Designing a nanobody against an iron complex transport ATP-binding protein

The target is the iron complex transport system ATP-binding protein from Nosocomiicoccus.

Target sequence: MELFIKELSVHYTNFDLDVHNLSFQKGINMIIGGNGSGKSTLLNGIIGYEFKHRNVLFNNEQLVLNKDVTYLPQNLNRPDMTIKDFTELTSGQNSDDLLKQFDLYHLKNLSCLNVSGGEFKRAAFVQAILENKPILILDEIEQGLDIKYKKEMFQYIKELSKERVVILNVHDLSLVLSYADKIFGMKKGKVNMTTLPNDITADDLSDVFNVPIEITTYNGKRLIVL

Starting nanobody, numbered sequentially rather than by an antibody scheme: QVQLVETGGGLVQTGGSLRLSCKASGRTDNILGMGWFRQAPGKERDFVAKIELFIYQMTYADSVKGRFTISRDNASNMVYLLMNNLKPEDTAVYYCAAIVLEVGDDGRPKRKTYWGQGTQVTVSS

Computed backbone of the complex, before any changes:
Amino acid sequence: MELFIKELSVHYTNFDLDVHNLSFQKGINMIIGGNGSGKSTLLNGIIGYEFKHRNVLFNNEQLVLNKDVTYLPQNLNRPDMTIKDFTELTSGQNSDDLLKQFDLYHLKNLSCLNVSGGEFKRAAFVQAILENKPILILDEIEQGLDIKYKKEMFQYIKELSKERVVILNVHDLSLVLSYADKIFGMKKGKVNMTTLPNDITADDLSDVFNVPIEITTYNGKRLIVL
Amino acid sequence: QVQLVETGGGLVQTGGSLRLSCKASGRTDNILGMGWFRQAPGKERDFVAKIELFIYQMTYADSVKGRFTISRDNASNMVYLLMNNLKPEDTAVYYCAAIVLEVGDDGRPKRKTYWGQGTQVTVSS
């Protein structure tokens, strides 16, 4: 199971994306890079929102967006409908068990307009889960969540990644070494690094972000120190 | 290769409401989004509202925010525009649009915008 970017280019006045022969396999594929490196531009190009040239394959066939892909953007607008109706809208599947798991069941009859930003973001994640598509693309979805829900969300993403291609970036770099199966470093609209969590070095991180970054070991775990 | 058919236009008094509908048919596999534009007499075609393929996301023009609501039906290629508190300046031909990712005649992917025929909305004072 593989999402393969044979070619993707995007041209803006002050920025160019240019990516060739990039493979995302089943598991958590984590994209890292500094601001302006092109992370969100890459995700938008995959889903066809912006491109000059695009050739993207899923299992060696043309990607079919409404069949193959769920995309959860960084910023979400809220519809005037109940949490339950919103979470079930795109799949038609019952959301009650997931609403309980993500601590939303007591809110299920409230309008999406009347819940907190964190509560709505968890509801959007429930909708995304229920779509049950082979490719899941997530753009900084952990931003603004408290640590309990961030941890629960990424534990659930890890379970989903056993059967799906997950492509994501994160605001919180502490998640990279804890959850990634493969790491893709971006700089100036190119993917300059592809590596594994156990193989990535402090020099790799420092080069990608263009600032000094350290890695330390505590109780057998590698930790990023900014 | 995508056909769009609007319905629900008509004459309404100031402060009234209308609901426009748009059905997409044909090759709808890779619709990225659908939306509404309007063209008043002697004016350019202006954006009104759109709804995205992914995660049920909506965008509105400032002039209609809070009065108009775009929605789509579950499991259908239907898009709706509920227009409340209508004003004479809302009088226009309303066009449904769809942005589709498709393979062109040269075998290469491209984005293409399809337009409906338009439906007249007239708001009287």

Every structure and every effect on binding described here comes from computation, not from experiment.

1. What happens when the binder takes N30S in CDR1 with F54M and Q57N in CDR2? Prediction: The mutant is expected to bind far worse, so the starting design stays. In that design, binder F54 sits among the target's hydrophobic I47, Y49, L65, V69 and Y71, while binder N30 and Q57 hydrogen-bond to the target backbone at L65 and N77, respectively. Shorter polar side chains may not reach their partners, but the mutant has no reliable modelled position to show this.

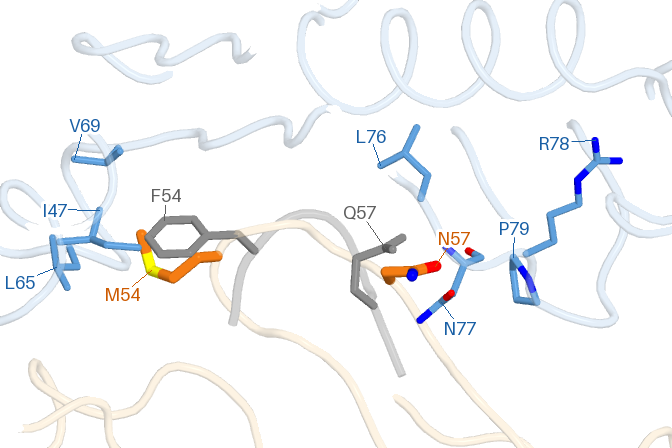
Binder F54M and Q57N, with old side chains in gray, new ones in orange, and target residues including I47, L65, V69 and N77 in blue. Throughout, dashed lines are the polar contacts of just the one model drawn; the text follows the consensus of the predictions, so the two can differ.

2. How does the binder fare with F54H and Y56N in CDR2 and L101F in CDR3? Prediction: The predicted effect is strongly negative. Binder F54 normally occupies its hydrophobic patch, Y56 rests on target M81 and L89, and L101 meets target F51. Histidine and asparagine plausibly suit these nonpolar surfaces poorly, though the new complex is too uncertain to interpret.

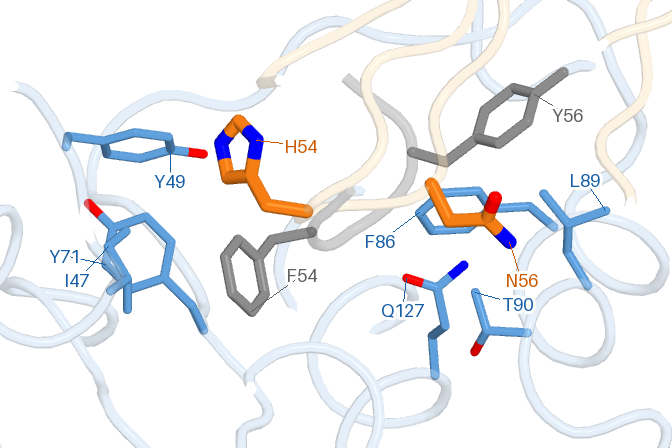
Binder F54H and Y56N beside target I47, Y49, Y71 and L89.

3. What follows from N30S, E52V and R111N, one in each binder CDR? Prediction: Much worse binding is predicted. All three original side chains donate or accept hydrogen bonds: N30 with the backbone of target L65, E52 with target Y49, and R111 with that tyrosine's backbone. Losing these may matter, but the mutant cannot be placed with confidence.

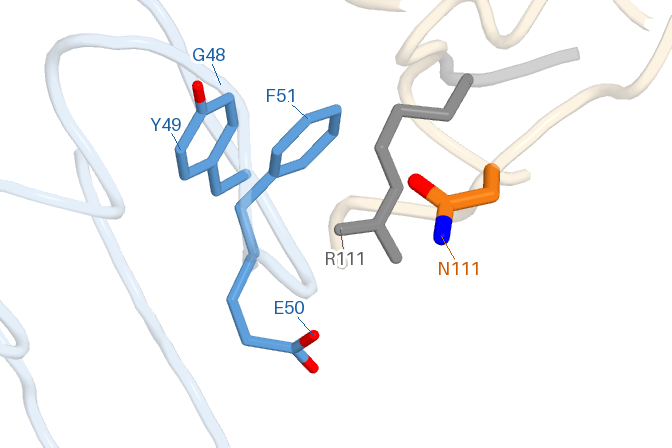
Binder R111N, overlaid on the earlier design's pose, near target G48, Y49 and F51.

4. What do T28I and N30P in CDR1 do together with K110L in CDR3? Prediction: This mutant is predicted to bind far worse. Binder T28 and K110 only graze the target, whereas proline at 30 cannot donate the hydrogen bond to target L65 and may reshape the loop. That makes N30P a suspect, although there is no dependable structure to check.

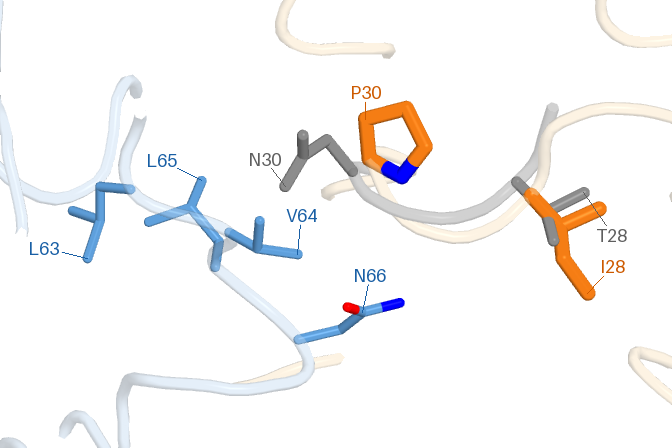
Binder N30P and T28I, overlaid on the earlier design's pose, near target V64, L65 and N66.

5. What is the effect of P109D alone, in CDR3? Prediction: The predicted effect is positive, and this mutant becomes the best design so far. Proline simply rests against target R54. Aspartate keeps that contact, adds a salt bridge and a backbone-to-backbone hydrogen bond with R54, and touches target F51. The gain probably reflects two things proline lacks, a negative charge and a backbone NH. Nearby, binder R108 gains a salt bridge to target E7 and a hydrogen bond to target H53, while binder I55 loses target L72 and A124.

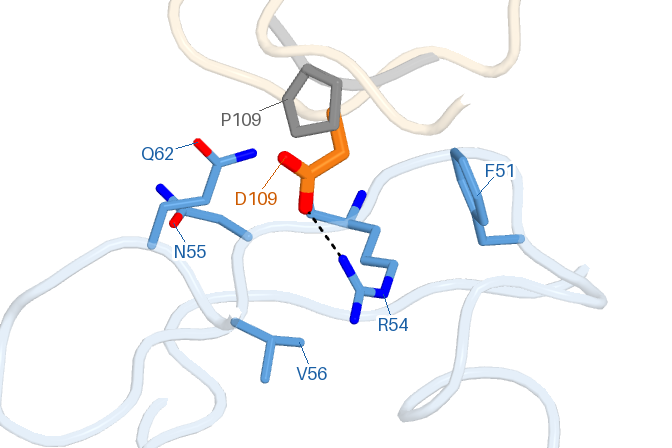
Binder P109D with target F51, R54 and N55.

6. With D109 carried forward, how do L32I, Y56E and R111M affect the binder? Prediction: Binding is predicted to be far worse than for the best design so far. Binder L32 is marginal to the interface, but Y56 leans on target L89 and R111 hydrogen-bonds to the backbone of target G48 and Y49. Glutamate would bring charge near a leucine, and methionine cannot replace arginine's bonds. Both explanations are tentative, as the mutant's placement is unresolved.

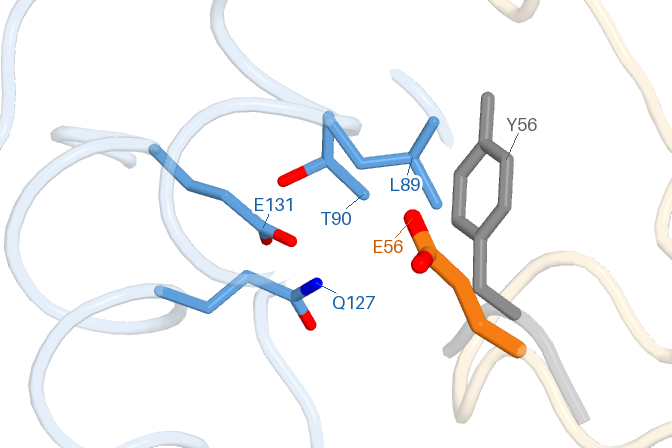
Binder Y56E, overlaid on the earlier design's pose, near target L89, T90, Q127 and E131.

7. What about I55L in CDR2 with V103T and R108Y in CDR3? Prediction: The mutant is predicted to bind far better and becomes the best design so far. Binder residue 55 shifts from target P73 to L72 and Q127. T103 keeps valine's contact with target Q62 and adds a hydrogen bond, as its hydroxyl allows. Y108 trades the salt bridge with target E7 for a hydrogen bond and lies against target E7, H53 and N55, though the bond to H53 goes. Binder T59 also gains a hydrogen bond to target N77. Closer fit may explain the gain, but no single substitution can take the credit.

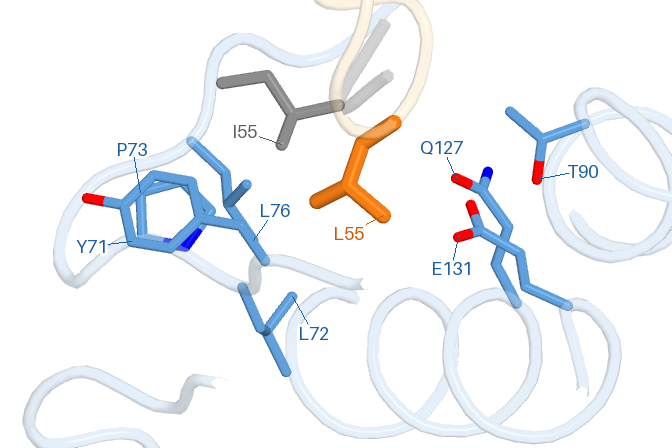
Binder I55L among target L72, P73, L76 and Q127.

8. With L55, T103, Y108 and D109 in place, what does F54Y do to the binder? Prediction: The predicted effect is large and negative. Tyrosine retains target I47 and Y71 but loses phenylalanine's contacts with target Y49, L65 and V69. Since the only addition is a hydroxyl, this patch seems to lack either room or a polar partner for it.

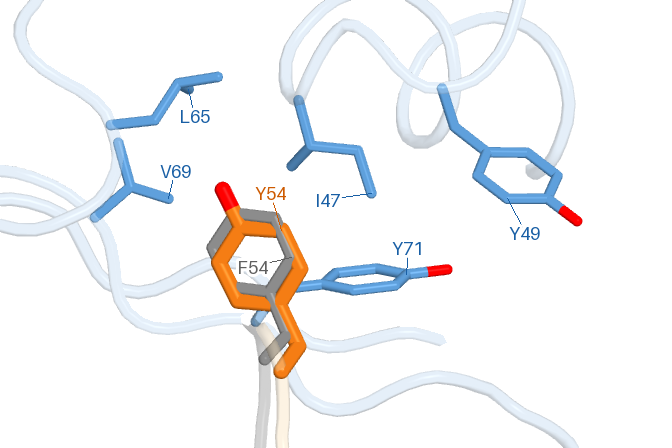
Binder F54Y among target I47, Y49, L65, V69 and Y71.

9. How does L53F, next door in CDR2, compare? Prediction: It is expected to bind much worse. Leucine lies against target L65 and N66, whereas phenylalanine finds no lasting contact. Binder T28 and D29 gain backbone hydrogen bonds to target N66, but binder E52, F54 and L55 lose their interactions with target Y49, V69 and L72, respectively. The bulky ring appears to unsettle its neighbours in the loop.

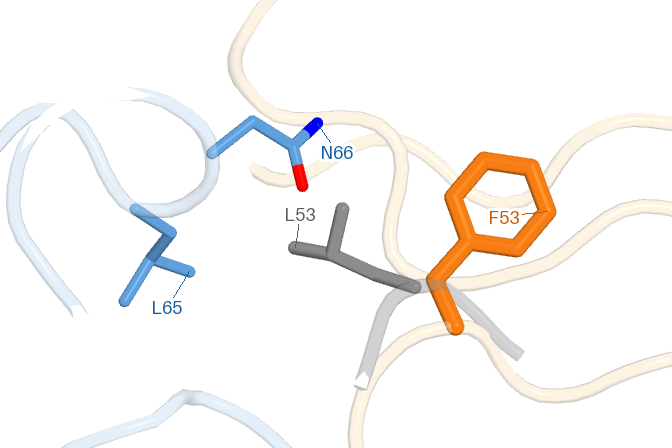
Binder L53F beside target L65 and N66.

10. What comes of combining E52D, Y56R and M58T in CDR2? Prediction: Far worse binding is predicted. The shorter D52 touches target Y49 without the hydrogen bond, while T58 preserves the backbone bond to target N77. R56 leaves target L89 and T90 for a salt bridge with target E131 and hydrogen bonds to Q127 and the Y71 backbone. Meanwhile, binder L53 loses target L65 and N66, and binder F54 loses target I47. The new polar contacts apparently do not repay what is lost.

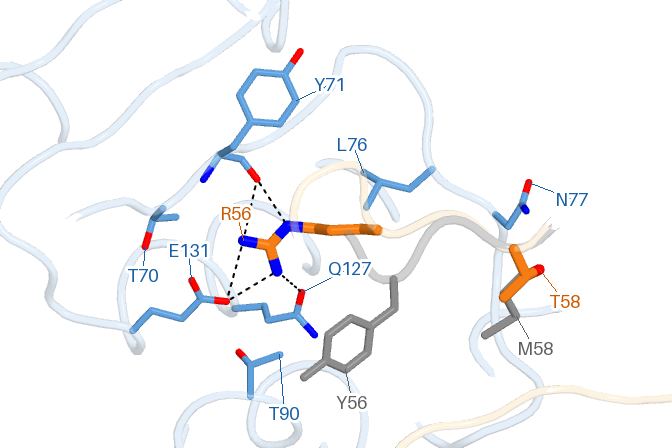
Binder Y56R and M58T, with the old binder overlaid on the new pose, near target Y71, N77, Q127 and E131.

11. What does the binder substitution L53V do? Prediction: Predicted binding is essentially unchanged, and the best design so far keeps L53. Valine still touches target N66 but no longer reaches L65. Together with L53F, this suggests that a modest aliphatic shape matters more here than the contact with target L65.

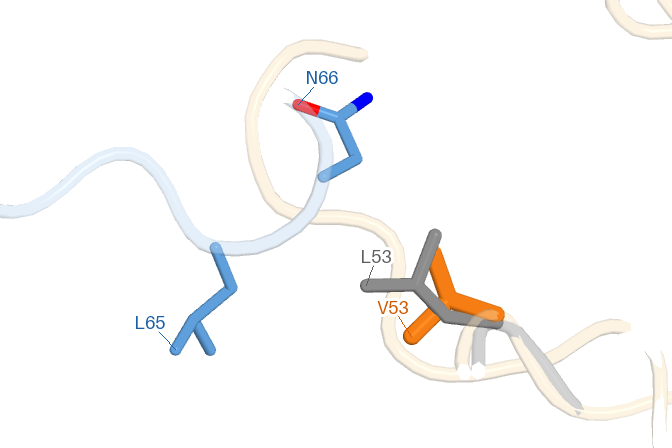
Binder L53V beside target L65 and N66.

12. How does L55V in CDR2 fare with D106L and K110F in CDR3? Prediction: The predicted effect is strongly negative. V55 keeps target L72 and exchanges Q127 for P73 and L76. L106 gains a backbone hydrogen bond to target N55, and binder residue 110 still only brushes target F51. Elsewhere, binder Y56 loses target T90 and binder T59 loses its bond to target N77. These mixed changes do not clearly explain so large a drop.

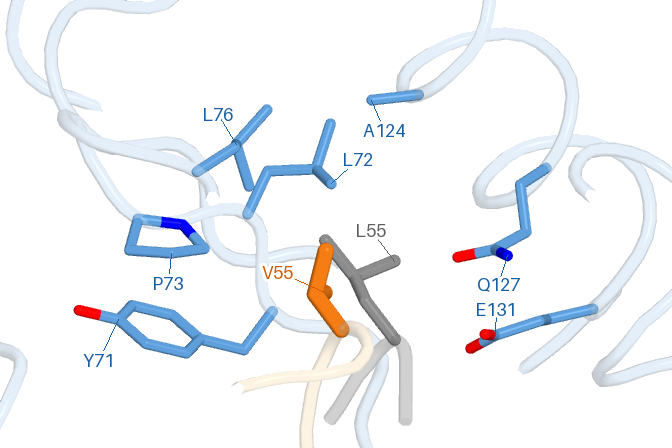
Binder L55V among target L72, P73, L76 and Q127.

13. What happens with L101A alone, in CDR3? Prediction: The mutant is predicted to bind far worse. Leucine presses against the ring of target F51, while alanine makes no persistent contact. A methyl group is probably too short to cover this aromatic surface.

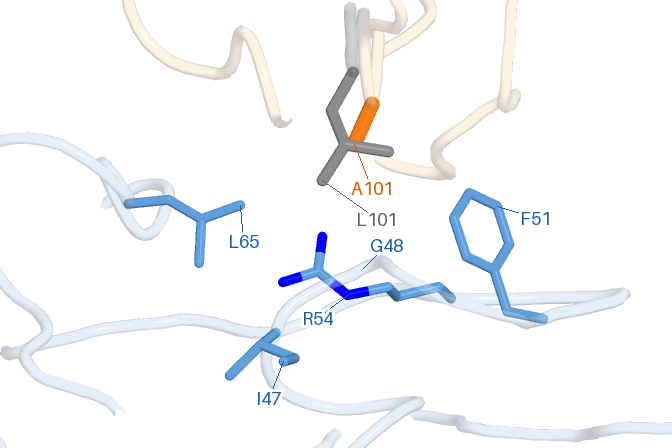
Binder L101A with target I47, G48, F51 and R54.

14. What if the binder reverts through L55I and also takes L101Y and D109I? Prediction: Much worse binding is expected. The replaced residues contact target L72 and Q127 from position 55, F51 from 101, and F51 and R54 from 109. Isoleucine cannot form the salt bridge to target R54, which is one likely cost, but no trustworthy complex emerges.

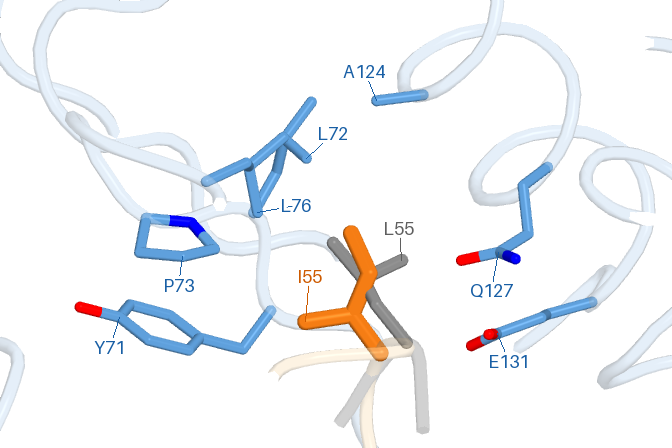
Binder L55I among target L72, P73, L76 and Q127.

15. How do E52W in CDR2 and G107Q and K110I in CDR3 play out? Prediction: The predicted effect is negative, and by a wide margin. Binder residues 107 and 110 remain at the fringe of the interface. W52 rests on target Y49 in place of the hydrogen bond, and binder F54, Y56 and T59 lose their interactions with target L65, T90 and N77, respectively. Tryptophan may displace CDR2, although losing glycine's flexibility could also contribute.

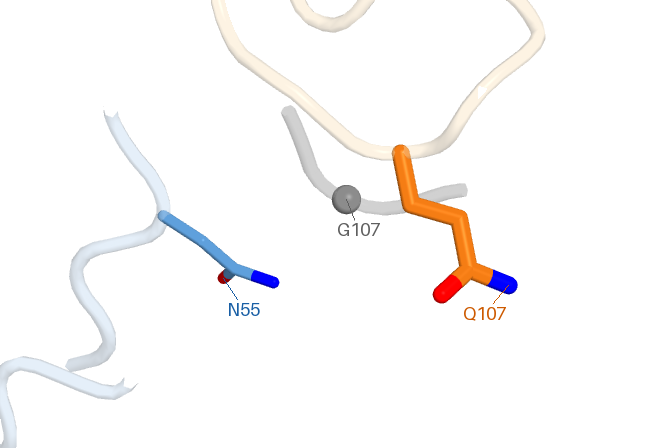
Binder G107Q beside target N55.

16. What results from L32V in CDR1 with E52Y and L55W in CDR2? Prediction: This mutant is predicted to bind far worse. V32 and Y52 both lie against target Y49, but the hydrogen bond from position 52 disappears. W55 leaves target Q127 and spreads across L72, P73, L76, F86 and F120, while binder Q57 loses its hold on target L76 and N77. The larger rings may gain their contacts at the expense of the rest of the loop.

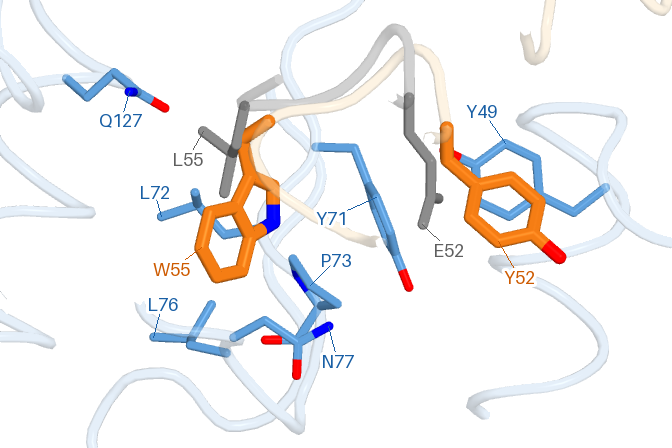
Binder L55W and E52Y with target Y49, L72, P73 and L76.

The best design overall is mutant 7, which carries I55L, V103T, R108Y and P109D. Its interface is modelled with confidence, and it is predicted to bind far better than the starting nanobody.

Final sequence: QVQLVETGGGLVQTGGSLRLSCKASGRTDNILGMGWFRQAPGKERDFVAKIELFLYQMTYADSVKGRFTISRDNASNMVYLLMNNLKPEDTAVYYCAAIVLETGDDGYDKRKTYWGQGTQVTVSS

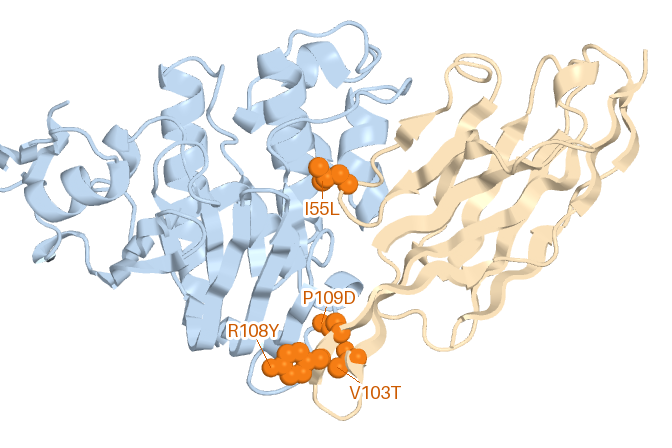
The whole final complex, with the target in pale blue, the binder in pale orange, and side chains that differ from the start as orange spheres.

What does this target want from a binder? The clearest predictions come from single substitutions. They favor phenylalanine at binder position 54 for the target patch of I47, Y49, L65, V69 and Y71, leucine or valine at 53 beside target N66, leucine at 101 against target F51, and aspartate at 109 to pair with target R54. As a group, they also favor leucine at 55 against target L72 and Q127, threonine at 103 for target Q62, and tyrosine at 108 over target E7, H53 and N55.

With less certainty, because these positions change only in combination, the predictions favor keeping binder Y56 against target L89 and T90 and preserving the hydrogen bonds of binder N30, E52, Q57 and R111. They argue against a hydroxyl on the binder's ring at 54, phenylalanine at 53 and truncation to alanine at 101. They also disfavor the combinations that put large rings at 52 or 55, or a charge at 56, even where new contacts form.